A leucine near the C-terminus of a NUDIX hydrolase from Paracoccaceae sits on a helix, among hydrophobic neighbours and several glutamates. This patch is the target of a nanobody binder.

Target sequence: MESERAFGGAKIILHCDGALVTHLRDDIPSIPFPNMWDLPGGGAEGSETPKGCALRETFEEYGLKIEPKRINWGRRYASLLRPNTDNWFFAAPITPEDIANIVFGEEGQYWQMMSFESYITHQNAVPHLQSQVRDFLAEEI

Starting binder: QVQLQESGGGLVQAGGSLRLSCAASGNISSIKSMGWYRQAPGKEREFVAAIYGRSITSYADSVKGRFTISRDNAKNTVYLQMNSLKPEDTAVYYCASNFGLYWGQGTQVTVSS

In silico complex, binder last:
Amino acid sequence: MESERAFGGAKIILHCDGALVTHLRDDIPSIPFPNMWDLPGGGAEGSETPKGCALRETFEEYGLKIEPKRINWGRRYASLLRPNTDNWFFAAPITPEDIANIVFGEEGQYWQMMSFESYITHQNAVPHLQSQVRDFLAEEI
Amino acid sequence: QVQLQESGGGLVQAGGSLRLSCAASGNISSIKSMGWYRQAPGKEREFVAAIYGRSITSYADSVKGRFTISRDNAKNTVYLQMNSLKPEDTAVYYCASNFGLYWGQGTQVTVSS
Repeated sequence: MESERAFGGAKIILHCDGALVTHLRDDIPSIPFPNMWDLPGGGAEGSETPKGCALRETFEEYGLKIEPKRINWGRRYASLLRPNTDNWFFAAPITPEDIANIVFGEEGQYWQMMSFESYITHQNAVPHLQSQVRDFLAEEI
Repeated sequence: QVQLQESGGGLVQAGGSLRLSCAASGNISSIKSMGWYRQAPGKEREFVAAIYGRSITSYADSVKGRFTISRDNAKNTVYLQMNSLKPEDTAVYYCASNFGLYWGQGTQVTVSS
């Protein structure tokens, strides 16, 4: 049963009242998707789990401590950037208090809450993340 | 193919209410979202509200607290309850599904001072 696919990283939809946390990536030509709207998350470190990765990145980037039990959706996707690598995409509801407590870190230009509609139609958002957000929104529980 | 039919538009005084309906037909099982957009004369079409498969709803800031989107799955119909209407809500209101893949023909809403 051993999988040969590596775990590359995780992203998470942190949402409240029809909007999600986003940030604008640094405008550095050498990184993927420079100056485009991105979601919380990043690359795997050490031997962490996909959920552990998403939550660590959330704390590092936004200062939010989100309990794992708040994650109520997750899906594995093939990485567009790395062959034989999976990325995980999660979702968790957050509260207005969580939003008020955000302390944005040093990576990226700035953050904002963006409505789901604005994000999925944004001309300058990372396209595969827009598709994955649409998957979350369309999936029935 | 999905077909969408709006109804419920009309003329109303400021402060009043209207309820729009959007009935879906055709390939119902393919519907992934339902929403409302509007277009006022001389302006671009703008998002109003959407309801998704997870019962997640999204609203434009200009209508939050005044408009409510809801769904009746038995009738394949989505409703937009519009309360506390303002003259700036005057527009043609369009129903759309599947993130804008399918559109109705629109219904006029006019809010007089």

That leucine, target Leu137, initially meets binder Tyr52, Gly53 and Ile56 in the CDR2 loop and Phe99 in CDR3. Numbering is sequential along each chain, following no antibody scheme, and all substitutions are in the binder. Structures and outcomes alike are computed, with each effect drawn from comparing modelled interfaces rather than from measurement.

## Round 1: position 54

Problem: Is the p.Arg54Tyr variant a poorer binder than the starting design?

Solution: Yes, it is predicted to be poorer. In CDR2, Arg54 forms a salt bridge with target Glu139, hydrogen-bonds to the target backbone at Phe136 and Glu139, and rests against target Trp73. Tyrosine still touches Phe136 and Glu139 but loses those other interactions, which probably explains the drop.

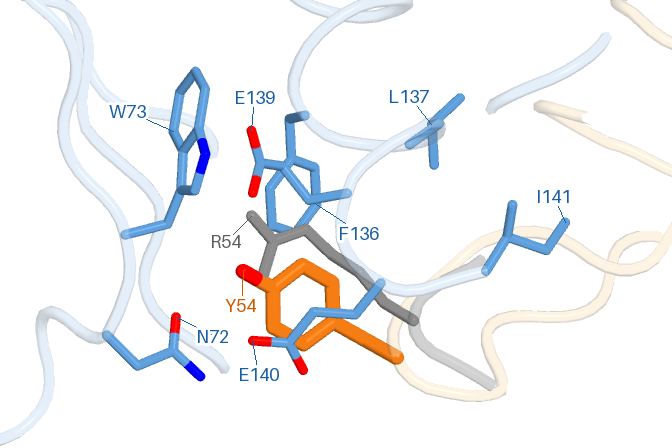
Binder p.Arg54Tyr beside target Trp73, Phe136 and Glu139, with the old side chain gray, the new one orange and target residues blue. Here and below, any dashes link polar atoms that lie close in one sampled model; some don't hold up in repeat predictions, and the text doesn't count them.

## Round 2: position 100

Problem: Weaker or stronger: the binder with p.Gly100Arg?

Solution: Stronger, by prediction. This CDR3 glycine has no lasting target contact, whereas arginine reaches target Thr121, plausibly widening the interface. The variant becomes the running best.

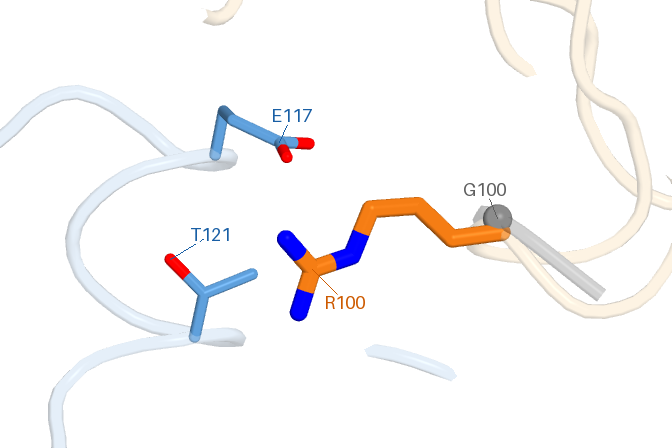
Binder p.Gly100Arg near target Glu117 and Thr121.

## Round 3: position 99

Problem: Is the interaction likely to be reinforced by p.Phe99Ile?

Solution: No, it is predicted to be badly undermined. Phe99 spans two target helices, touching Ile120, Arg134, Leu137 and Ala138. The smaller, branched isoleucine keeps only the first two. Binder Gly53 also loses its backbone hydrogen bond to target Leu137, suggesting that the ring helps seat CDR2.

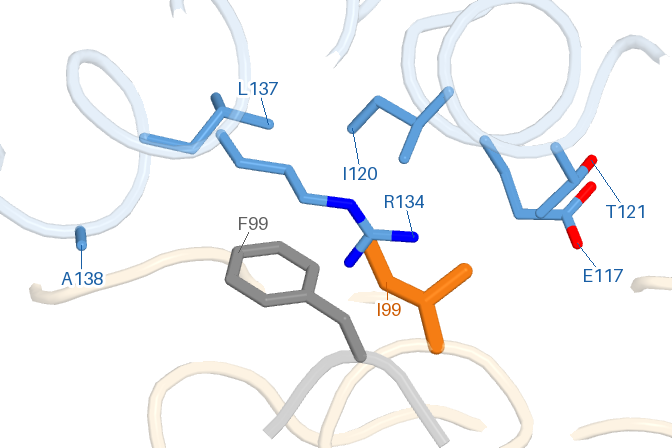
Binder p.Phe99Ile among target Ile120, Arg134, Leu137 and Ala138.

## Round 4: position 56

Problem: What's the verdict on p.Ile56Val?

Solution: Unfavourable, with weaker predicted binding. Ile56 nestles against target Phe116, Phe136 and Leu137. Valine, one carbon smaller, reaches only Phe116 and apparently underfills this hydrophobic patch. Binder Arg54 also loses its salt bridge.

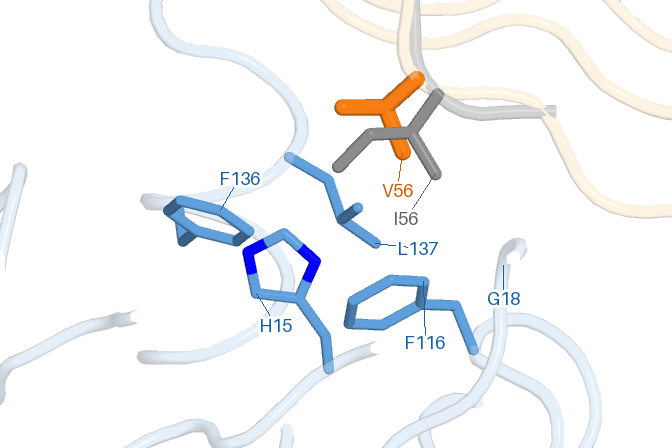
Binder p.Ile56Val beside target Phe116, Phe136 and Leu137.

## Round 5: positions 53, 99 and 100

Problem: The claim is that p.Gly53Trp + p.Phe99Ser + p.Arg100Tyr beats the running best. Agree or disagree?

Solution: Disagree; predicted binding is far worse. The variant cannot be placed reliably, so its contacts are unknown. Trading the Phe99 ring for a small polar serine is a plausible cause, but the three effects cannot be separated.

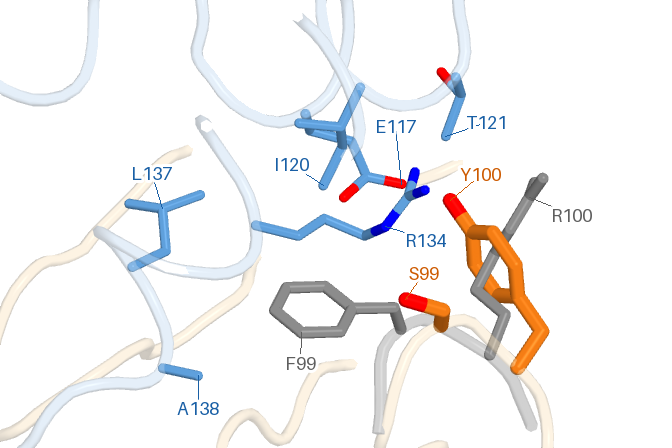
Binder p.Phe99Ser + p.Arg100Tyr, overlaid on the earlier pose, near target Ile120, Thr121 and Leu137.

## Round 6: positions 58 and 99

Problem: What happens to affinity when p.Ser58Asp + p.Phe99Met is introduced?

Solution: Predicted affinity falls steeply, and no dependable complex emerges. Ser58 in CDR2 only grazes the target, near its Glu117, which might repel aspartate. Methionine replaces the rigid Phe99 ring with a flexible chain. Either could be responsible.

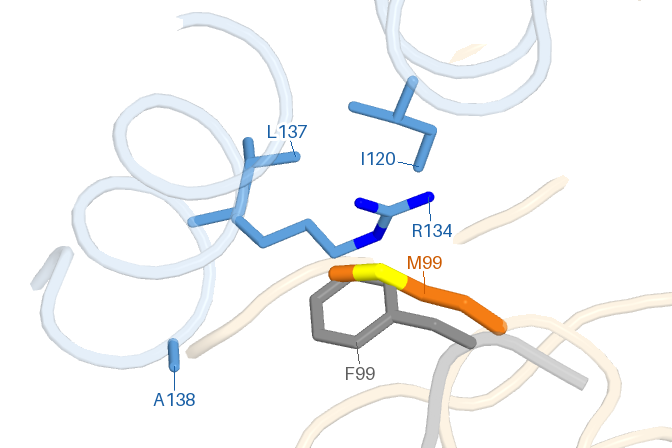
Binder p.Phe99Met among target Ile120, Arg134, Leu137 and Ala138.

## Round 7: position 99

Problem: Is the p.Phe99Asp variant a poorer binder than the running best?

Solution: Yes, far poorer in the prediction, with no trustworthy binding geometry. Although target Arg134 offers an opposite charge, the surface that Phe99 covers is mostly hydrophobic, and burying a carboxylate there is probably costly.

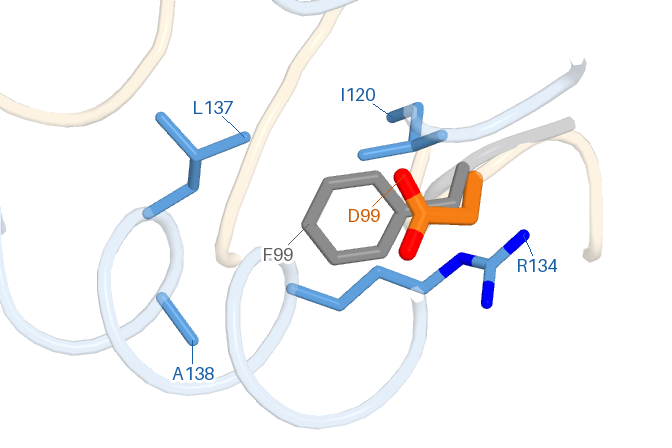
Binder p.Phe99Asp among target Ile120, Arg134, Leu137 and Ala138.

## Round 8: position 53

Problem: Weaker or stronger: the binder with p.Gly53Leu?

Solution: Stronger, as modelled. Leucine keeps glycine's backbone hydrogen bond to target Leu137 and adds packing against target Ala138 and Glu140, the likely source of the gain. Binder Ser58 also gains a hydrogen bond to the backbone of target Gly18. Leu53 is carried forward.

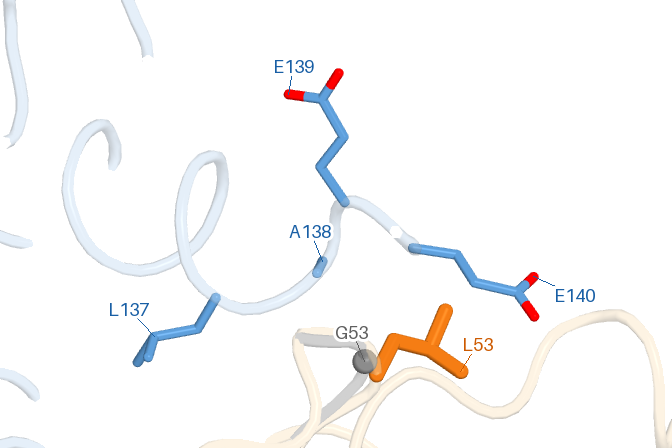
Binder p.Gly53Leu beside target Leu137, Ala138 and Glu140.

## Round 9: positions 52, 56 and 58

Problem: Is the interaction likely to be reinforced by p.Tyr52Lys + p.Ile56Tyr + p.Ser58Met?

Solution: No, it is expected to be severely weakened, and the variant's placement is uncertain. Tyr52 and Ile56 both cover target Phe116 and Leu137, where a charge or extra bulk may fit poorly. Methionine also lacks serine's hydrogen-bonding hydroxyl. No single substitution can be blamed.

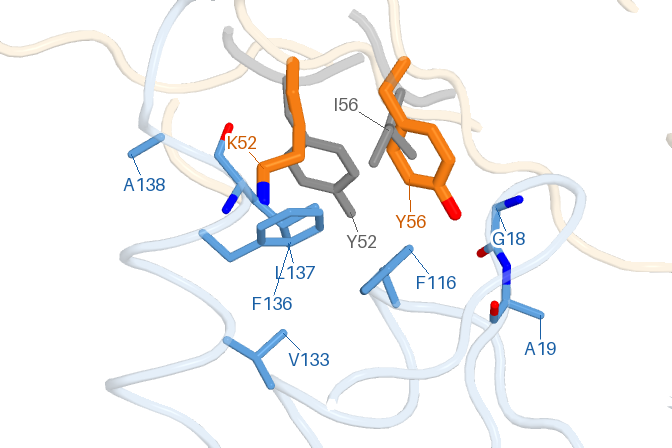
Binder p.Tyr52Lys + p.Ile56Tyr, overlaid on the earlier pose, near target Phe116, Phe136 and Leu137.

## Round 10: positions 53 and 57

Problem: What's the verdict on p.Leu53Asn + p.Thr57Ile?

Solution: Favourable: predicted binding improves. Asparagine retains leucine's contacts and adds a hydrogen bond to the backbone of target Ala138. CDR2 position 57 only brushes target Asp17 and Gly18, before and after. The new bond may help, though neither substitution is tested alone. Both are kept.

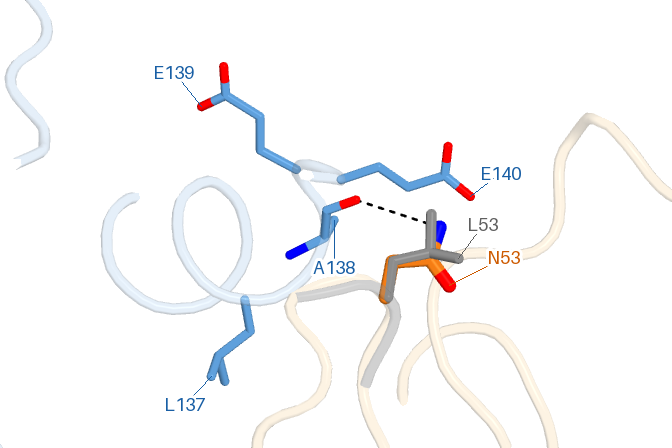
Binder p.Leu53Asn beside target Leu137, Ala138 and Glu140.

## Round 11: positions 54 and 99

Problem: The claim is that p.Arg54Lys + p.Phe99Tyr improves on the running best. Agree or disagree?

Solution: Disagree; modelled binding is much worse. Lysine forms salt bridges with target Glu139 and Glu140 but loses arginine's contact with target Trp73 and Ile141. Tyrosine hydrogen-bonds to the backbone of target Arg134 but leaves target Leu137 and Ala138. Binder Asn53 also loses both hydrogen bonds. The new polar contacts apparently cannot compensate.

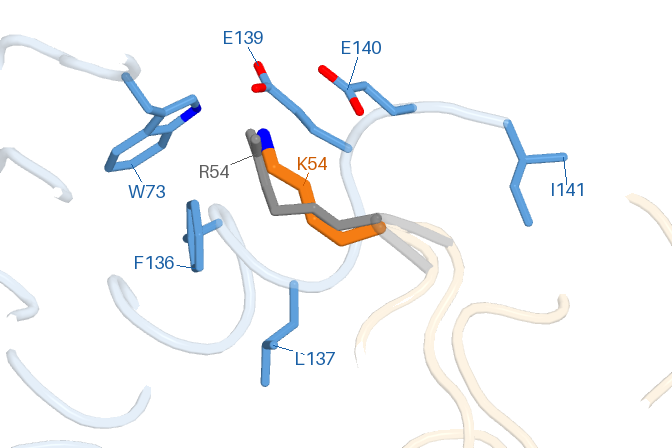
Binder p.Arg54Lys near target Trp73, Glu139 and Glu140.

## Round 12: positions 52 and 56

Problem: What happens to affinity with p.Tyr52Phe + p.Ile56Met?

Solution: Computed affinity falls sharply. Both positions keep their packing partners, with phenylalanine adding target Ile120 and methionine adding target His15. However, the hydrogen bond from Tyr52 to target Glu117 disappears. The missing hydroxyl, methionine's flexibility or both may account for the loss.

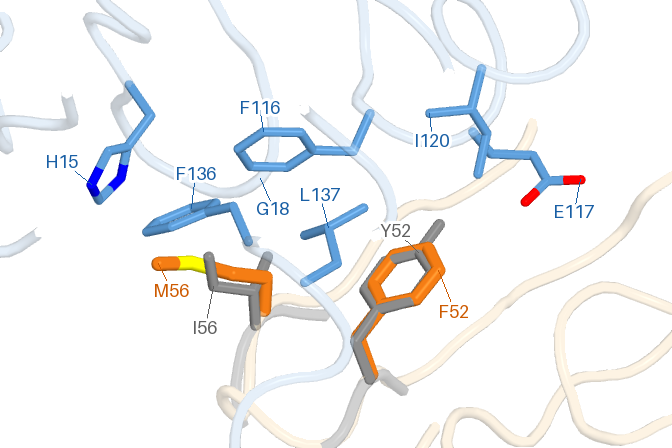
Binder p.Tyr52Phe + p.Ile56Met near target His15, Phe116, Glu117 and Leu137.

## Round 13: position 54

Problem: Is the p.Arg54Lys variant a poorer binder than the running best?

Solution: Yes, it is predicted to be poorer. Lysine keeps the charge, yet here loses the salt bridge to target Glu139, the hydrogen bond to target Phe136 and contact with target Trp73 and Ile141. Arginine's broad guanidinium group seems to matter. The drop is smaller than in round 11, implying that Tyr99 adds harm there.

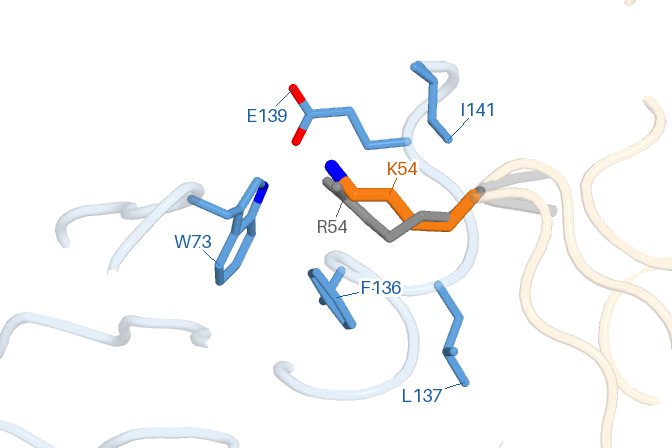
Binder p.Arg54Lys near target Trp73, Phe136, Glu139 and Ile141.

## Round 14: positions 53, 55 and 101

Problem: Weaker or stronger: the binder with p.Asn53Arg + p.Ser55Gly + p.Leu101Lys?

Solution: Stronger, according to the prediction. Arg53 gives up asparagine's hydrogen bond to target Ala138 but keeps the other contacts. Positions 55 in CDR2 and 101 in CDR3 make no persistent contact either way. The contacts do not explain the gain, though added positive charge may suit this acidic site. All three are carried forward.

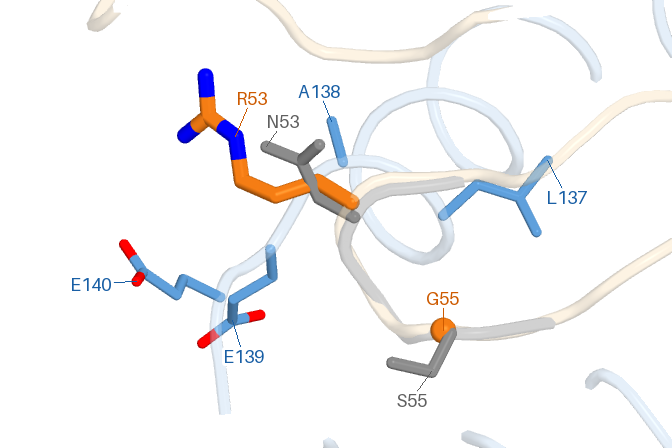
Binder p.Asn53Arg + p.Ser55Gly with target Leu137, Ala138, Glu139 and Glu140.

## Round 15: positions 53, 58 and 99

Problem: Is the interaction likely to be reinforced by p.Arg53Tyr + p.Ser58Leu + p.Phe99Leu?

Solution: No, the modelled interaction is greatly undermined, leaving no reliable structure. The binder sheds a positive charge beside target Glu140, the serine that bonds to target Gly18, and the ring against target Leu137. Any of these could contribute.

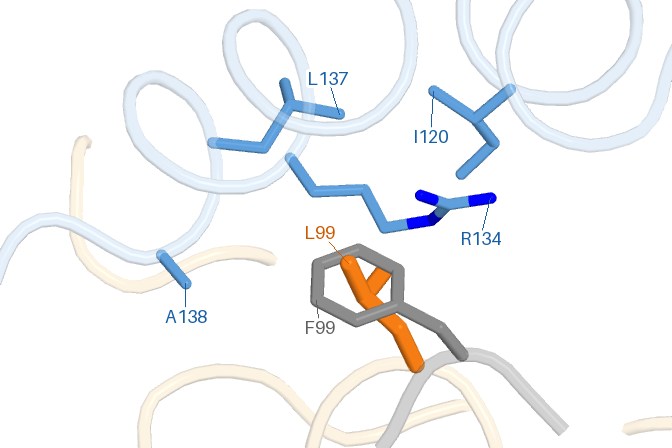
Binder p.Phe99Leu among target Ile120, Arg134, Leu137 and Ala138.

## Round 16: positions 52, 57 and 99

Problem: What's the verdict on p.Tyr52Asn + p.Ile57Leu + p.Phe99Leu?

Solution: Unfavourable, with far weaker predicted binding and unresolved contacts. Ile57 is peripheral, so suspicion falls on removing two aromatic rings that both lean on target Leu137.

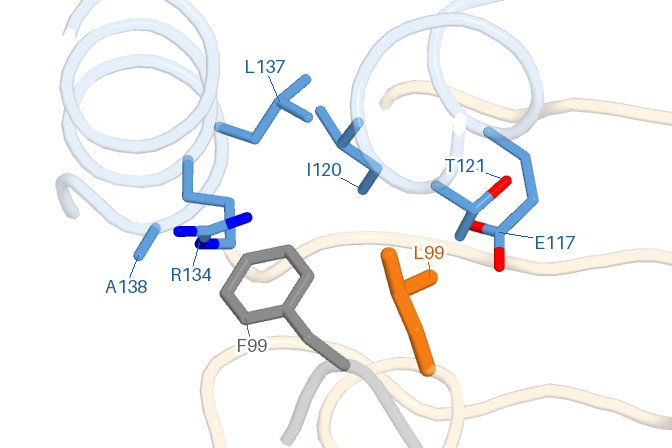
Binder p.Phe99Leu, overlaid on the earlier pose, near target Ile120, Arg134 and Leu137.

## Round 17: position 99

Problem: The claim is that p.Phe99Leu alone beats the running best. Agree or disagree?

Solution: Disagree; it is predicted to bind far worse. Like isoleucine, leucine holds target Ile120 and Arg134 but loses Leu137 and Ala138, so hydrophobicity without the ring's shape appears insufficient. This substitution could by itself account for rounds 15 and 16.

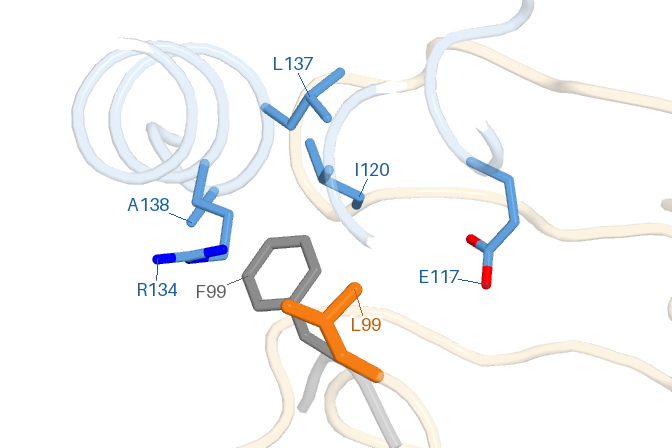
Binder p.Phe99Leu among target Ile120, Arg134, Leu137 and Ala138.

## The resulting design

The overall best comes from round 14 and carries p.Gly53Arg + p.Ser55Gly + p.Thr57Ile + p.Gly100Arg + p.Leu101Lys. It is predicted to bind far better than the start, through a confidently modelled interface.

Final binder: QVQLQESGGGLVQAGGSLRLSCAASGNISSIKSMGWYRQAPGKEREFVAAIYRRGIISYADSVKGRFTISRDNAKNTVYLQMNSLKPEDTAVYYCASNFRKYWGQGTQVTVSS

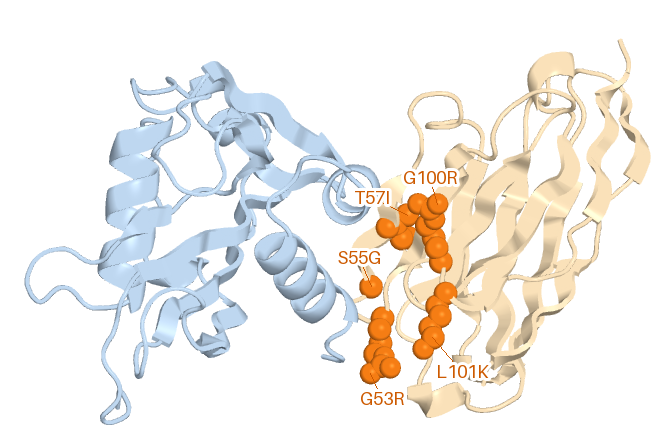
The whole final complex, with the target pale blue, the binder pale orange and side chains that differ from the start as orange spheres.

The predictions favour a binder that surrounds target Leu137 with closely fitting side chains. These are phenylalanine at 99, spanning two helices, isoleucine at 56, against target Phe116 and Phe136, and probably tyrosine at 52, which bonds to target Glu117 but is only varied in combination. At 54 they favour arginine, which combines packing, hydrogen bonding and a salt bridge to target Glu139.

Predicted gains lie around this core: arginine at 100, and leucine, asparagine or arginine at 53, reaching target Ala138 and Glu140 while preserving the backbone bond to Leu137. The predictions argue against replacing binder Phe99, shortening Ile56 or exchanging Arg54, even for a close chemical relative.